Client: The target is a FeoA family protein from Synergistales.

Target sequence: MDVSLLRVKDGGWCVIRRMPSGEAALRLEALGLRPGKRIQKISGMPFHGPVTVCVDGRQVAIGHGVAARISVDTNLQGGSEEVCL

Starting binder: SKEEAKAKGEEVIEEYKGKLEAAGITEEQAREVVNDIADFQLELSPKEIFAIILRYGLAKAKGLEVVADREDYLRVIKALQ

Predicted complex (target, then binder):
């Protein structure tokens, strides 16, 4: 079942299933966020601040509304040994 | 207009300079957010402008790549209400 990235628990892993359209999505794709990519939600910020994720070992801050429109699959097995710096 | 929005943003940066410095947000980082506000054609109060800078400027200060749009900034404003 696909859920919004906002619903992923802090530290949770997920796979991107669908990206929103628009300029922000193009910028995120350039940073490696695309359907099929495995990412980790690091944290959200209170009061609708950006959501931080780790992709390919680096952190990216995604605006709250953009993150709400990213669909991910959280039904994953196993943890990751990658370190997000 | 964009010029009026940028001028208002510069006033906010100066008004909140001490708080920005305490948070580790440079004026350049704050100005990037102000430019986005102007590009998004948002009419905001000084308090609202600062609230957006605090959230998205802080991410920049941490060295993160930040991707946000107009709705993201509006969500911050809505949370202040």
């Amino acid at each position: 079942m696909d859920v919004s990235l906002l619903r992923v628990k802090d530290g949770g892993w997920c796979v991107i299933r669908r990206m929103p359209s628009g300029e922000a999505a193009l910028r995120l794709e350039a940073l490696g966020l695309r359907p099929g990519k495995r990412i980790q939600k690091i944290s959200g910020m209170p009061f609708h601040g950006p959501v931080t994720v780790c992709v390919d070992g680096r952190q990216v801050a995604i605006g709250h509304g953009v993150a709400a429109r990213i669909s991910v699959d959280t039904n994953l097995q196993g943890g990751s040994e990658e370190v997000c710096l | 207009s964009k010029e009026e929005a940028k001028a208002k943003g510069e006033e906010v940066i100066e008004e909140y300079k001490g708080k920005l410095e305490a948070a580790g947000i440079t004026e350049e980082q704050a100005r990037e957010v102000v430019n986005d506000i102007a590009d998004f054609q948002l009419e905001l109060s000084p308090k609202e402008i600062f609230a957006i800078i605090l959230r998205y400027g802080l991410a920049k200060a941490k060295g993160l790549e930040v991707v946000a749009d107009r709705e993201d900034y509006l969500r911050v404003i809505k949370a202040l209400q």

Consultant: All structures and outcomes here are computed predictions, not measurements.

Client: The first step makes Asp72Pro and Arg75Lys in the binder's fourth helix. Asp72 hydrogen-bonds to the target's backbone at Gly65 and Val66, and Arg75 to target His48 and His64. Is the pair neutral for binding?

Consultant: No, it's predicted to be very detrimental. No reliable complex emerges. Proline probably forfeits the aspartate's bonds and strains the helix, though lysine may share the blame.

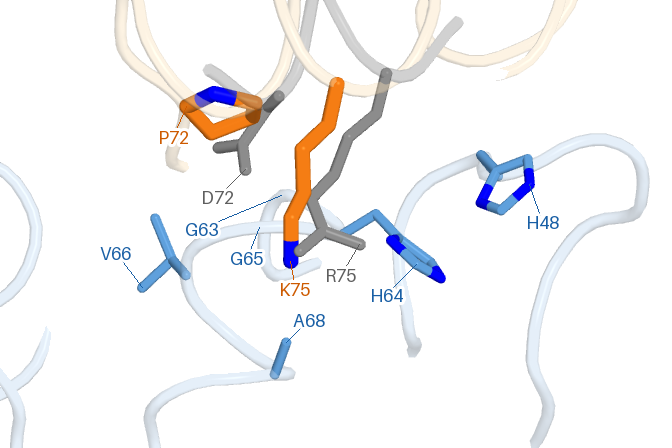
Asp72Pro and Arg75Lys near target His48, His64, Gly65 and Val66, with old side chains gray, new ones orange and target residues blue. These views use one predicted model apiece and draw its polar contacts as dashes; the text follows the consensus of the predictions, so the two can differ.

Client: Binder loop residue Asp69 forms a salt bridge with target Arg69. How do you rate Asp69Thr?

Consultant: Strongly beneficial, the prediction says, so this becomes the template for further changes. Threonine only grazes target Ala24 and Val66, and binder Arg55 loses its hydrogen bond to target Phe47. These contacts don't explain the gain.

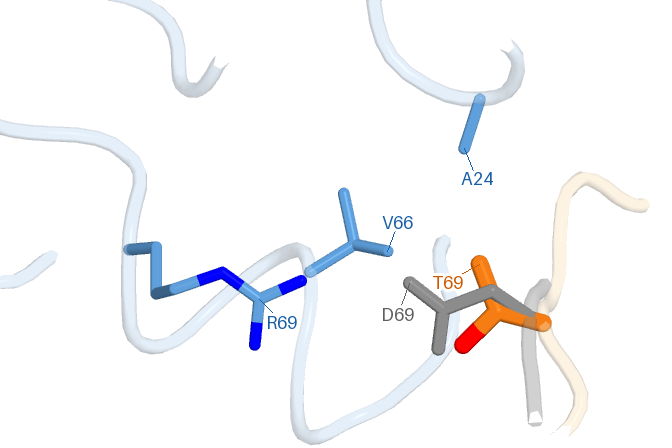
Asp69Thr with target Ala24, Val66 and Arg69.

Client: Besides its hydrogen bonds, binder Asp72 rests against target Gly63. Does Asp72Thr weaken binding?

Consultant: Yes, predicted binding is far weaker, with no dependable placement. The carboxylate probably caps exposed backbone amides at the start of a target helix, a job that short, neutral threonine would do poorly.

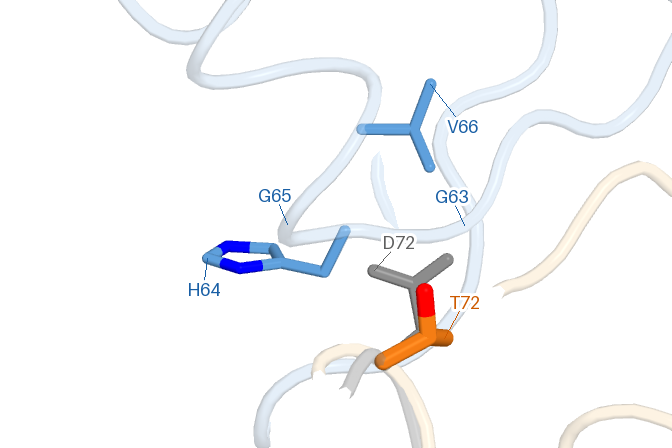
Asp72Thr with target Gly63 through Val66.

Client: Binder Arg75 lies against target His48, His64 and Gly65. Is Arg75Asn neutral?

Consultant: No, it's modelled as very detrimental. Asparagine merely brushes His48 and seems too short to bond with both histidines, although binder Arg55 regains its bond to target Phe47.

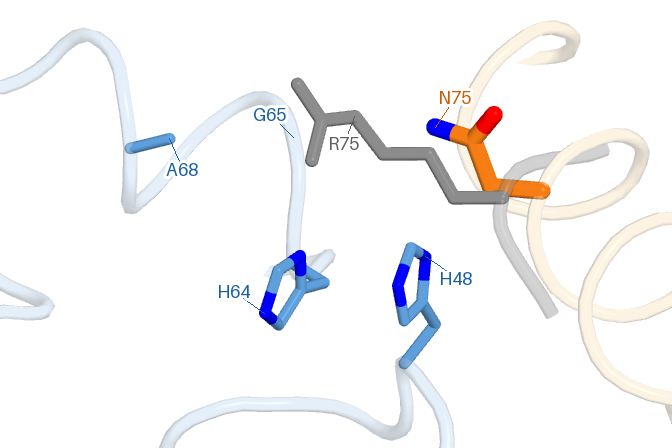
Arg75Asn with target His48, His64 and Gly65.

Client: That arginine also sits near the like charge of target Arg69. Rate Arg75Glu.

Consultant: Harmful, going by the prediction. Glutamate hydrogen-bonds to both target histidines, but binder Glu71 loses its salt bridge to target Arg69, and binder Ala79 leaves target Phe47. Reaching the histidines apparently isn't enough to keep the helix seated.

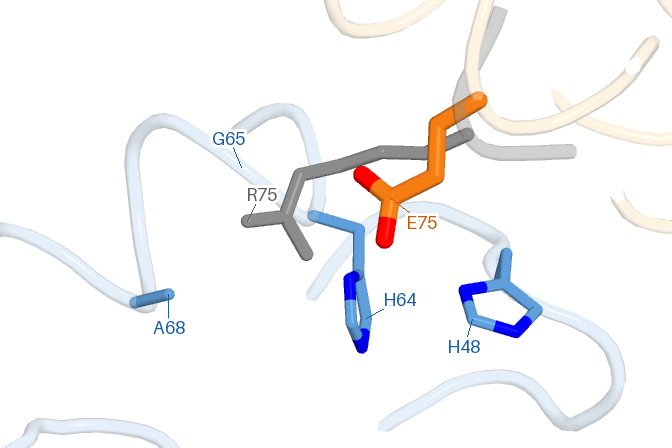
Arg75Glu with target His48, His64 and Gly65.

Client: In the binder's loops, Leu64 lies against target Gln59 and Ala61, while Ala68 skims target Gly63. Do Leu64Glu and Ala68Leu weaken binding?

Consultant: Yes, it's expected to be much weaker, and no convincing complex forms. A charge against the target's strand or crowding near Gly63 could be responsible.

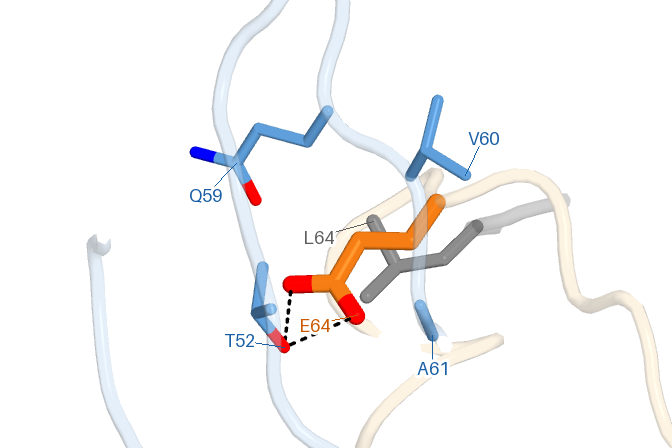
Leu64Glu with target Gln59, Val60 and Ala61.

Client: Tyr56, in the binder's third helix, contacts target Pro50 and Gly63 and bonds to the backbone of target His64. Binder Leu80 meets target Phe47. Are Tyr56Arg and Leu80Met neutral together?

Consultant: No, they're predicted to be highly detrimental, leaving the binder's placement uncertain. I suspect the loss of an aromatic ring against proline and glycine, but the methionine's effect isn't separated.

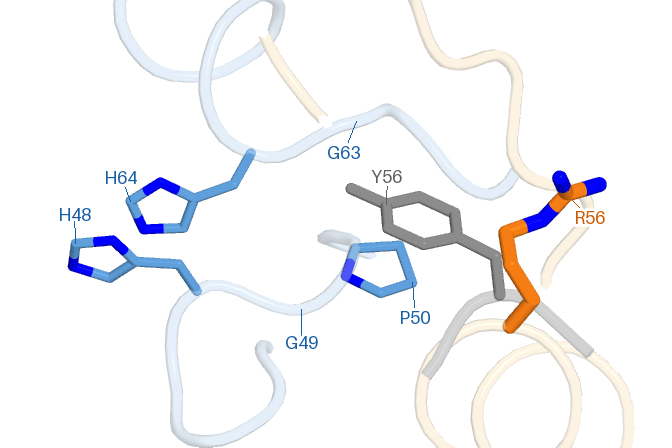
Tyr56Arg, laid onto the earlier design's pose, with target Pro50, Gly63 and His64.

Client: Binder Arg55 leans on target Met45 and Gly49, and Arg75 holds the target histidines. Rate Arg55Ala with Arg75Asn.

Consultant: Harmful, as modelled. Both replacements make only faint contact. Binder Tyr56 and Asp72 lose their bonds to target His64 and Val66 respectively, and binder Glu71 loses its salt bridge. Arg75Asn hurts by itself, so alanine needn't be at fault.

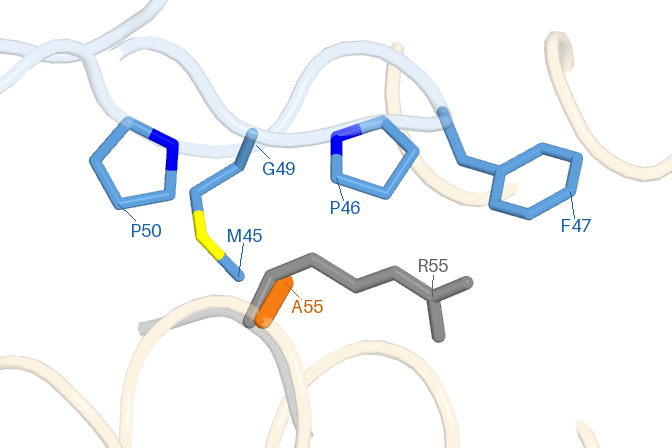
Arg55Ala with target Met45, Gly49 and Pro50.

Client: Does Leu64Ile, replacing the leucine against target Gln59 and Ala61, weaken binding?

Consultant: No, predicted binding is about unchanged, and the template keeps leucine. Isoleucine retains both contacts and adds target Val60, so the two similar hydrophobic side chains seem interchangeable here.

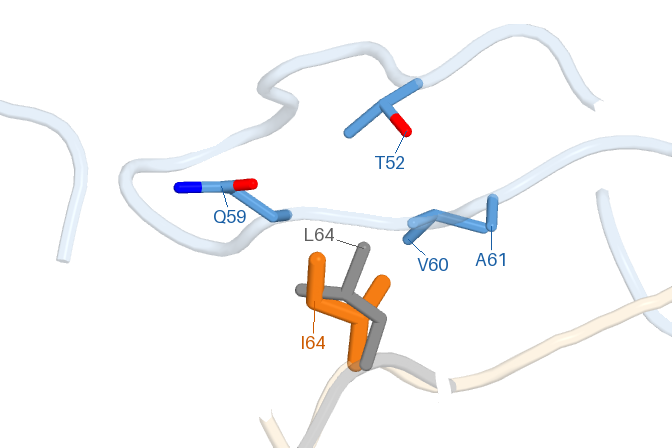
Leu64Ile with target Gln59, Val60 and Ala61.

Client: Arg55Ala and Leu64Ala trim the side chains lying on target Met45 and Gly49, and on target Gln59 and Ala61. Is that neutral?

Consultant: No, it's predicted to be beneficial, and both enter the template. Ala55 grazes target Met45 and Pro50, Ala64 sits against target Gln59 and Val60, and binder Glu65 gains a backbone hydrogen bond with Gln59. Less bulk may let the strands pair further, offsetting the lost links from binder Tyr56, Glu71 and Arg75 to target His64, Arg69 and His48. Neither change can take sole credit.

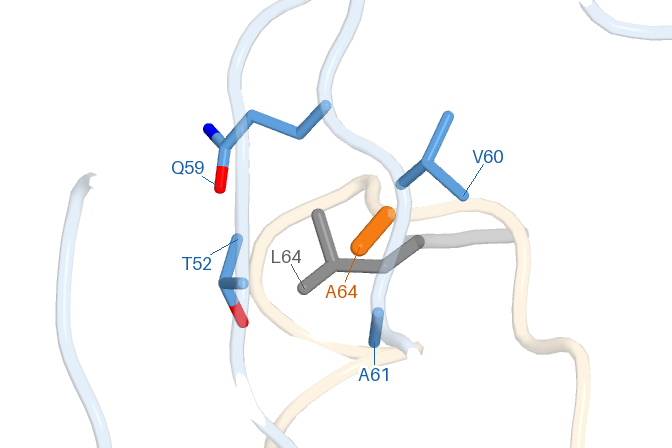
Leu64Ala with target Gln59, Val60 and Ala61.

Client: Binder Arg75 now rests on target Gly65, while Lys78 in the same helix has no lasting target contact. Rate Arg75Asn with Lys78Arg.

Consultant: Harmful, by the prediction. Asn75 only skims target His48, and Arg78 finds no steady partner. Lost reach at position 75 is the likely cause.

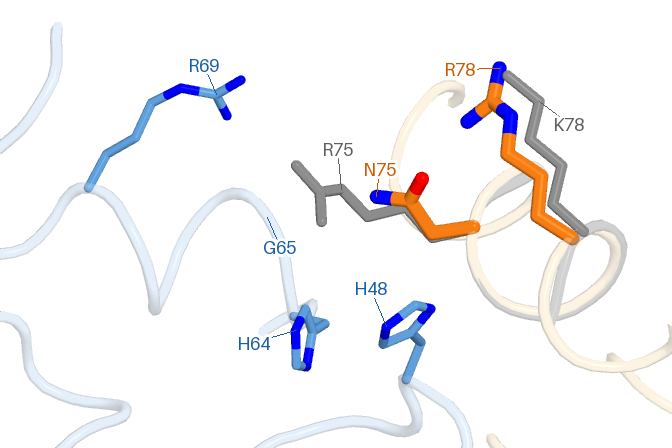
Arg75Asn and Lys78Arg with target His48, His64, Gly65 and Arg69.

Client: Asp36, in the binder's second helix, makes no consistent target contact. Does Asp36Leu weaken binding?

Consultant: Yes, computed binding is far weaker. Leucine doesn't engage the target either. Binder Leu58 gains contact with target Met45, while binder Arg75 and Ala79 leave target Gly65 and His48. The binder may shift, but the contacts don't explain so large a loss.

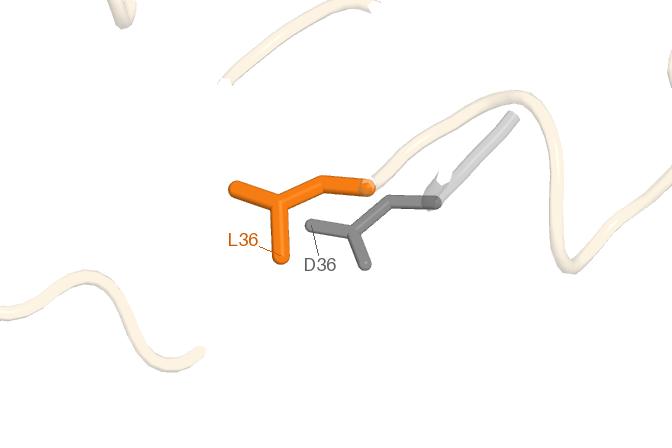
Asp36Leu, with no target residue close enough to draw.

Client: Is Arg75Asn alone neutral on this template, where the arginine meets target Gly65?

Consultant: No, it's predicted to be detrimental. Asparagine just brushes target Phe47 and His48, and binder Val66 loses its backbone bond to target Arg27. Arginine's length seems to matter despite the positive charge nearby.

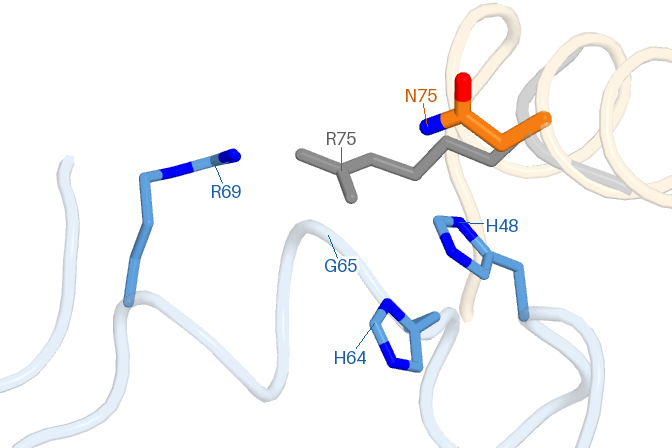
Arg75Asn with target His48, His64, Gly65 and Arg69.

Client: Gln29, in the binder's second helix, has no steady target partner. Rate Gln29Asn with Arg75Asn, which replaces the arginine on target Gly65.

Consultant: Harmful, as computed. Asn29 stays off the interface and Asn75 hardly reaches target His48, so the change at 75 probably accounts for it.

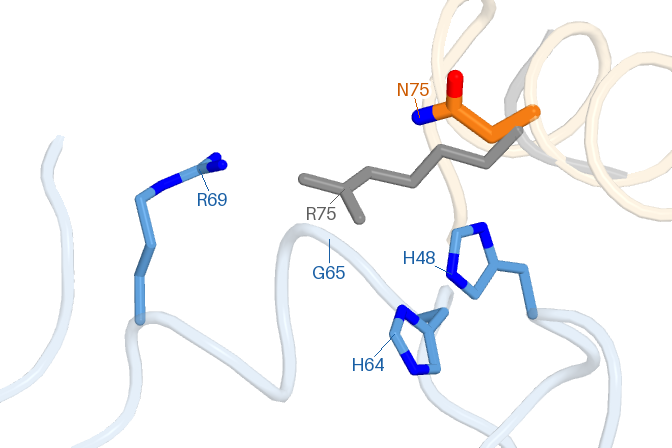
Arg75Asn near target His48, His64 and Gly65.

Client: Binder Leu80 now only grazes target Phe47, with Arg75 still on target Gly65. Do Arg75Asn and Leu80Ala weaken binding?

Consultant: Yes, it's expected to be weaker. Asn75 skims target His48, and Ala80 has no lasting contact. Since Arg75Asn hurts alone, this says little about Leu80.

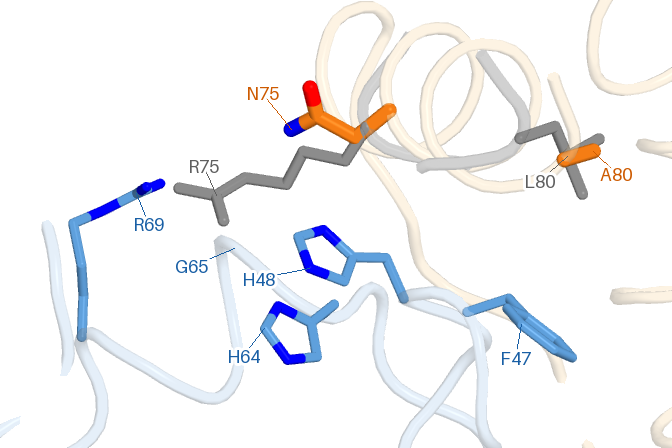
Arg75Asn and Leu80Ala with target Phe47, His48 and Gly65.

Client: Glu27, in the binder's second helix, lacks steady target contact, and Ala59, in its third, lightly touches target Pro50 and Ala61. Are Glu27Pro and Ala59Pro neutral?

Consultant: No, they're predicted to be beneficial, and both join the template. Pro59 nestles against target Met45 and Ala61, while Pro27 stays off the interface. The ring at 59 plausibly fills a hydrophobic gap, though Pro27 could help by stiffening the fold.

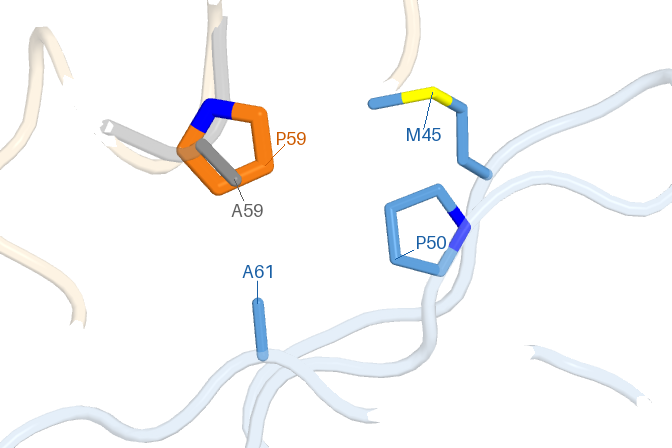
Ala59Pro with target Met45, Pro50 and Ala61.

Client: On the binder's strand, Glu65 touches target Leu31 and pairs with the target's backbone at Gln59 and Ala61. The backbone of binder Val66 bonds to target Arg27. Rate Glu65Asp with Val66Ala.

Consultant: Harmful, the prediction says. Those contacts survive, but binder Asp72 loses its bond to target Val66, and binder Arg75 leaves target Gly65. Both replacements favor strands less, which may unsettle the helix that follows.

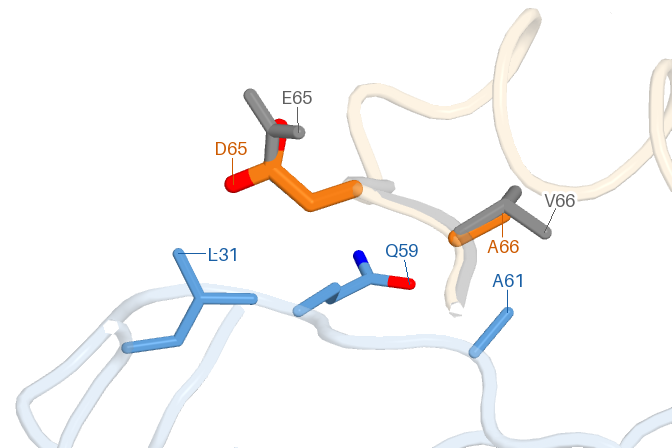
Glu65Asp and Val66Ala with target Leu31, Gln59 and Ala61.

Client: Which design comes out best?

Consultant: The template carrying Glu27Pro, Arg55Ala, Ala59Pro, Leu64Ala and Asp69Thr. It has a confidently modelled interface and is predicted to bind far better than the start.

Final binder: SKEEAKAKGEEVIEEYKGKLEAAGITPEQAREVVNDIADFQLELSPKEIFAIILAYGLPKAKGAEVVATREDYLRVIKALQ

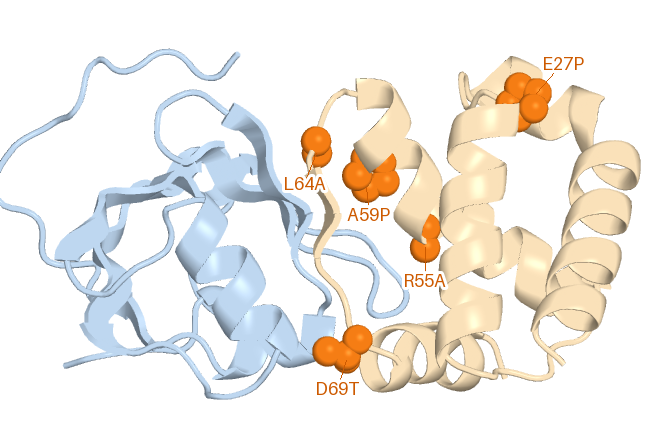
The final complex, with the target pale blue, the binder pale orange and side chains that differ from the start as orange spheres.

Client: So what does this target want from a binder?

Consultant: The predictions favor a binder strand, Glu65 to Val67, paired with the target's backbone at Gln59, Ala61 and Gly63, with hydrophobic Val67 against target Ala24, Arg27 and Leu28. They favor aspartate at binder position 72 for the backbone of target Gly65 and Val66, and long arginine at 75 beside target His64 and Gly65.

Around these, the binder's aromatic Tyr56 covers target Pro50, its nonpolar Leu58 and Pro59 meet target Met45, and its Ala79 and Leu80 meet target Phe47. On the binder, threonine is preferred to aspartate at 69, while the alanines at 55 and 64 and prolines at 27 and 59 are supported only as pairs.

The predictions argue against threonine at 72, asparagine or glutamate at 75, and leucine at 36, even though it lies off the interface. Paired changes also cast doubt on charge at 56 or 64, bulk at 68, and shorter side chains at 65 and 66.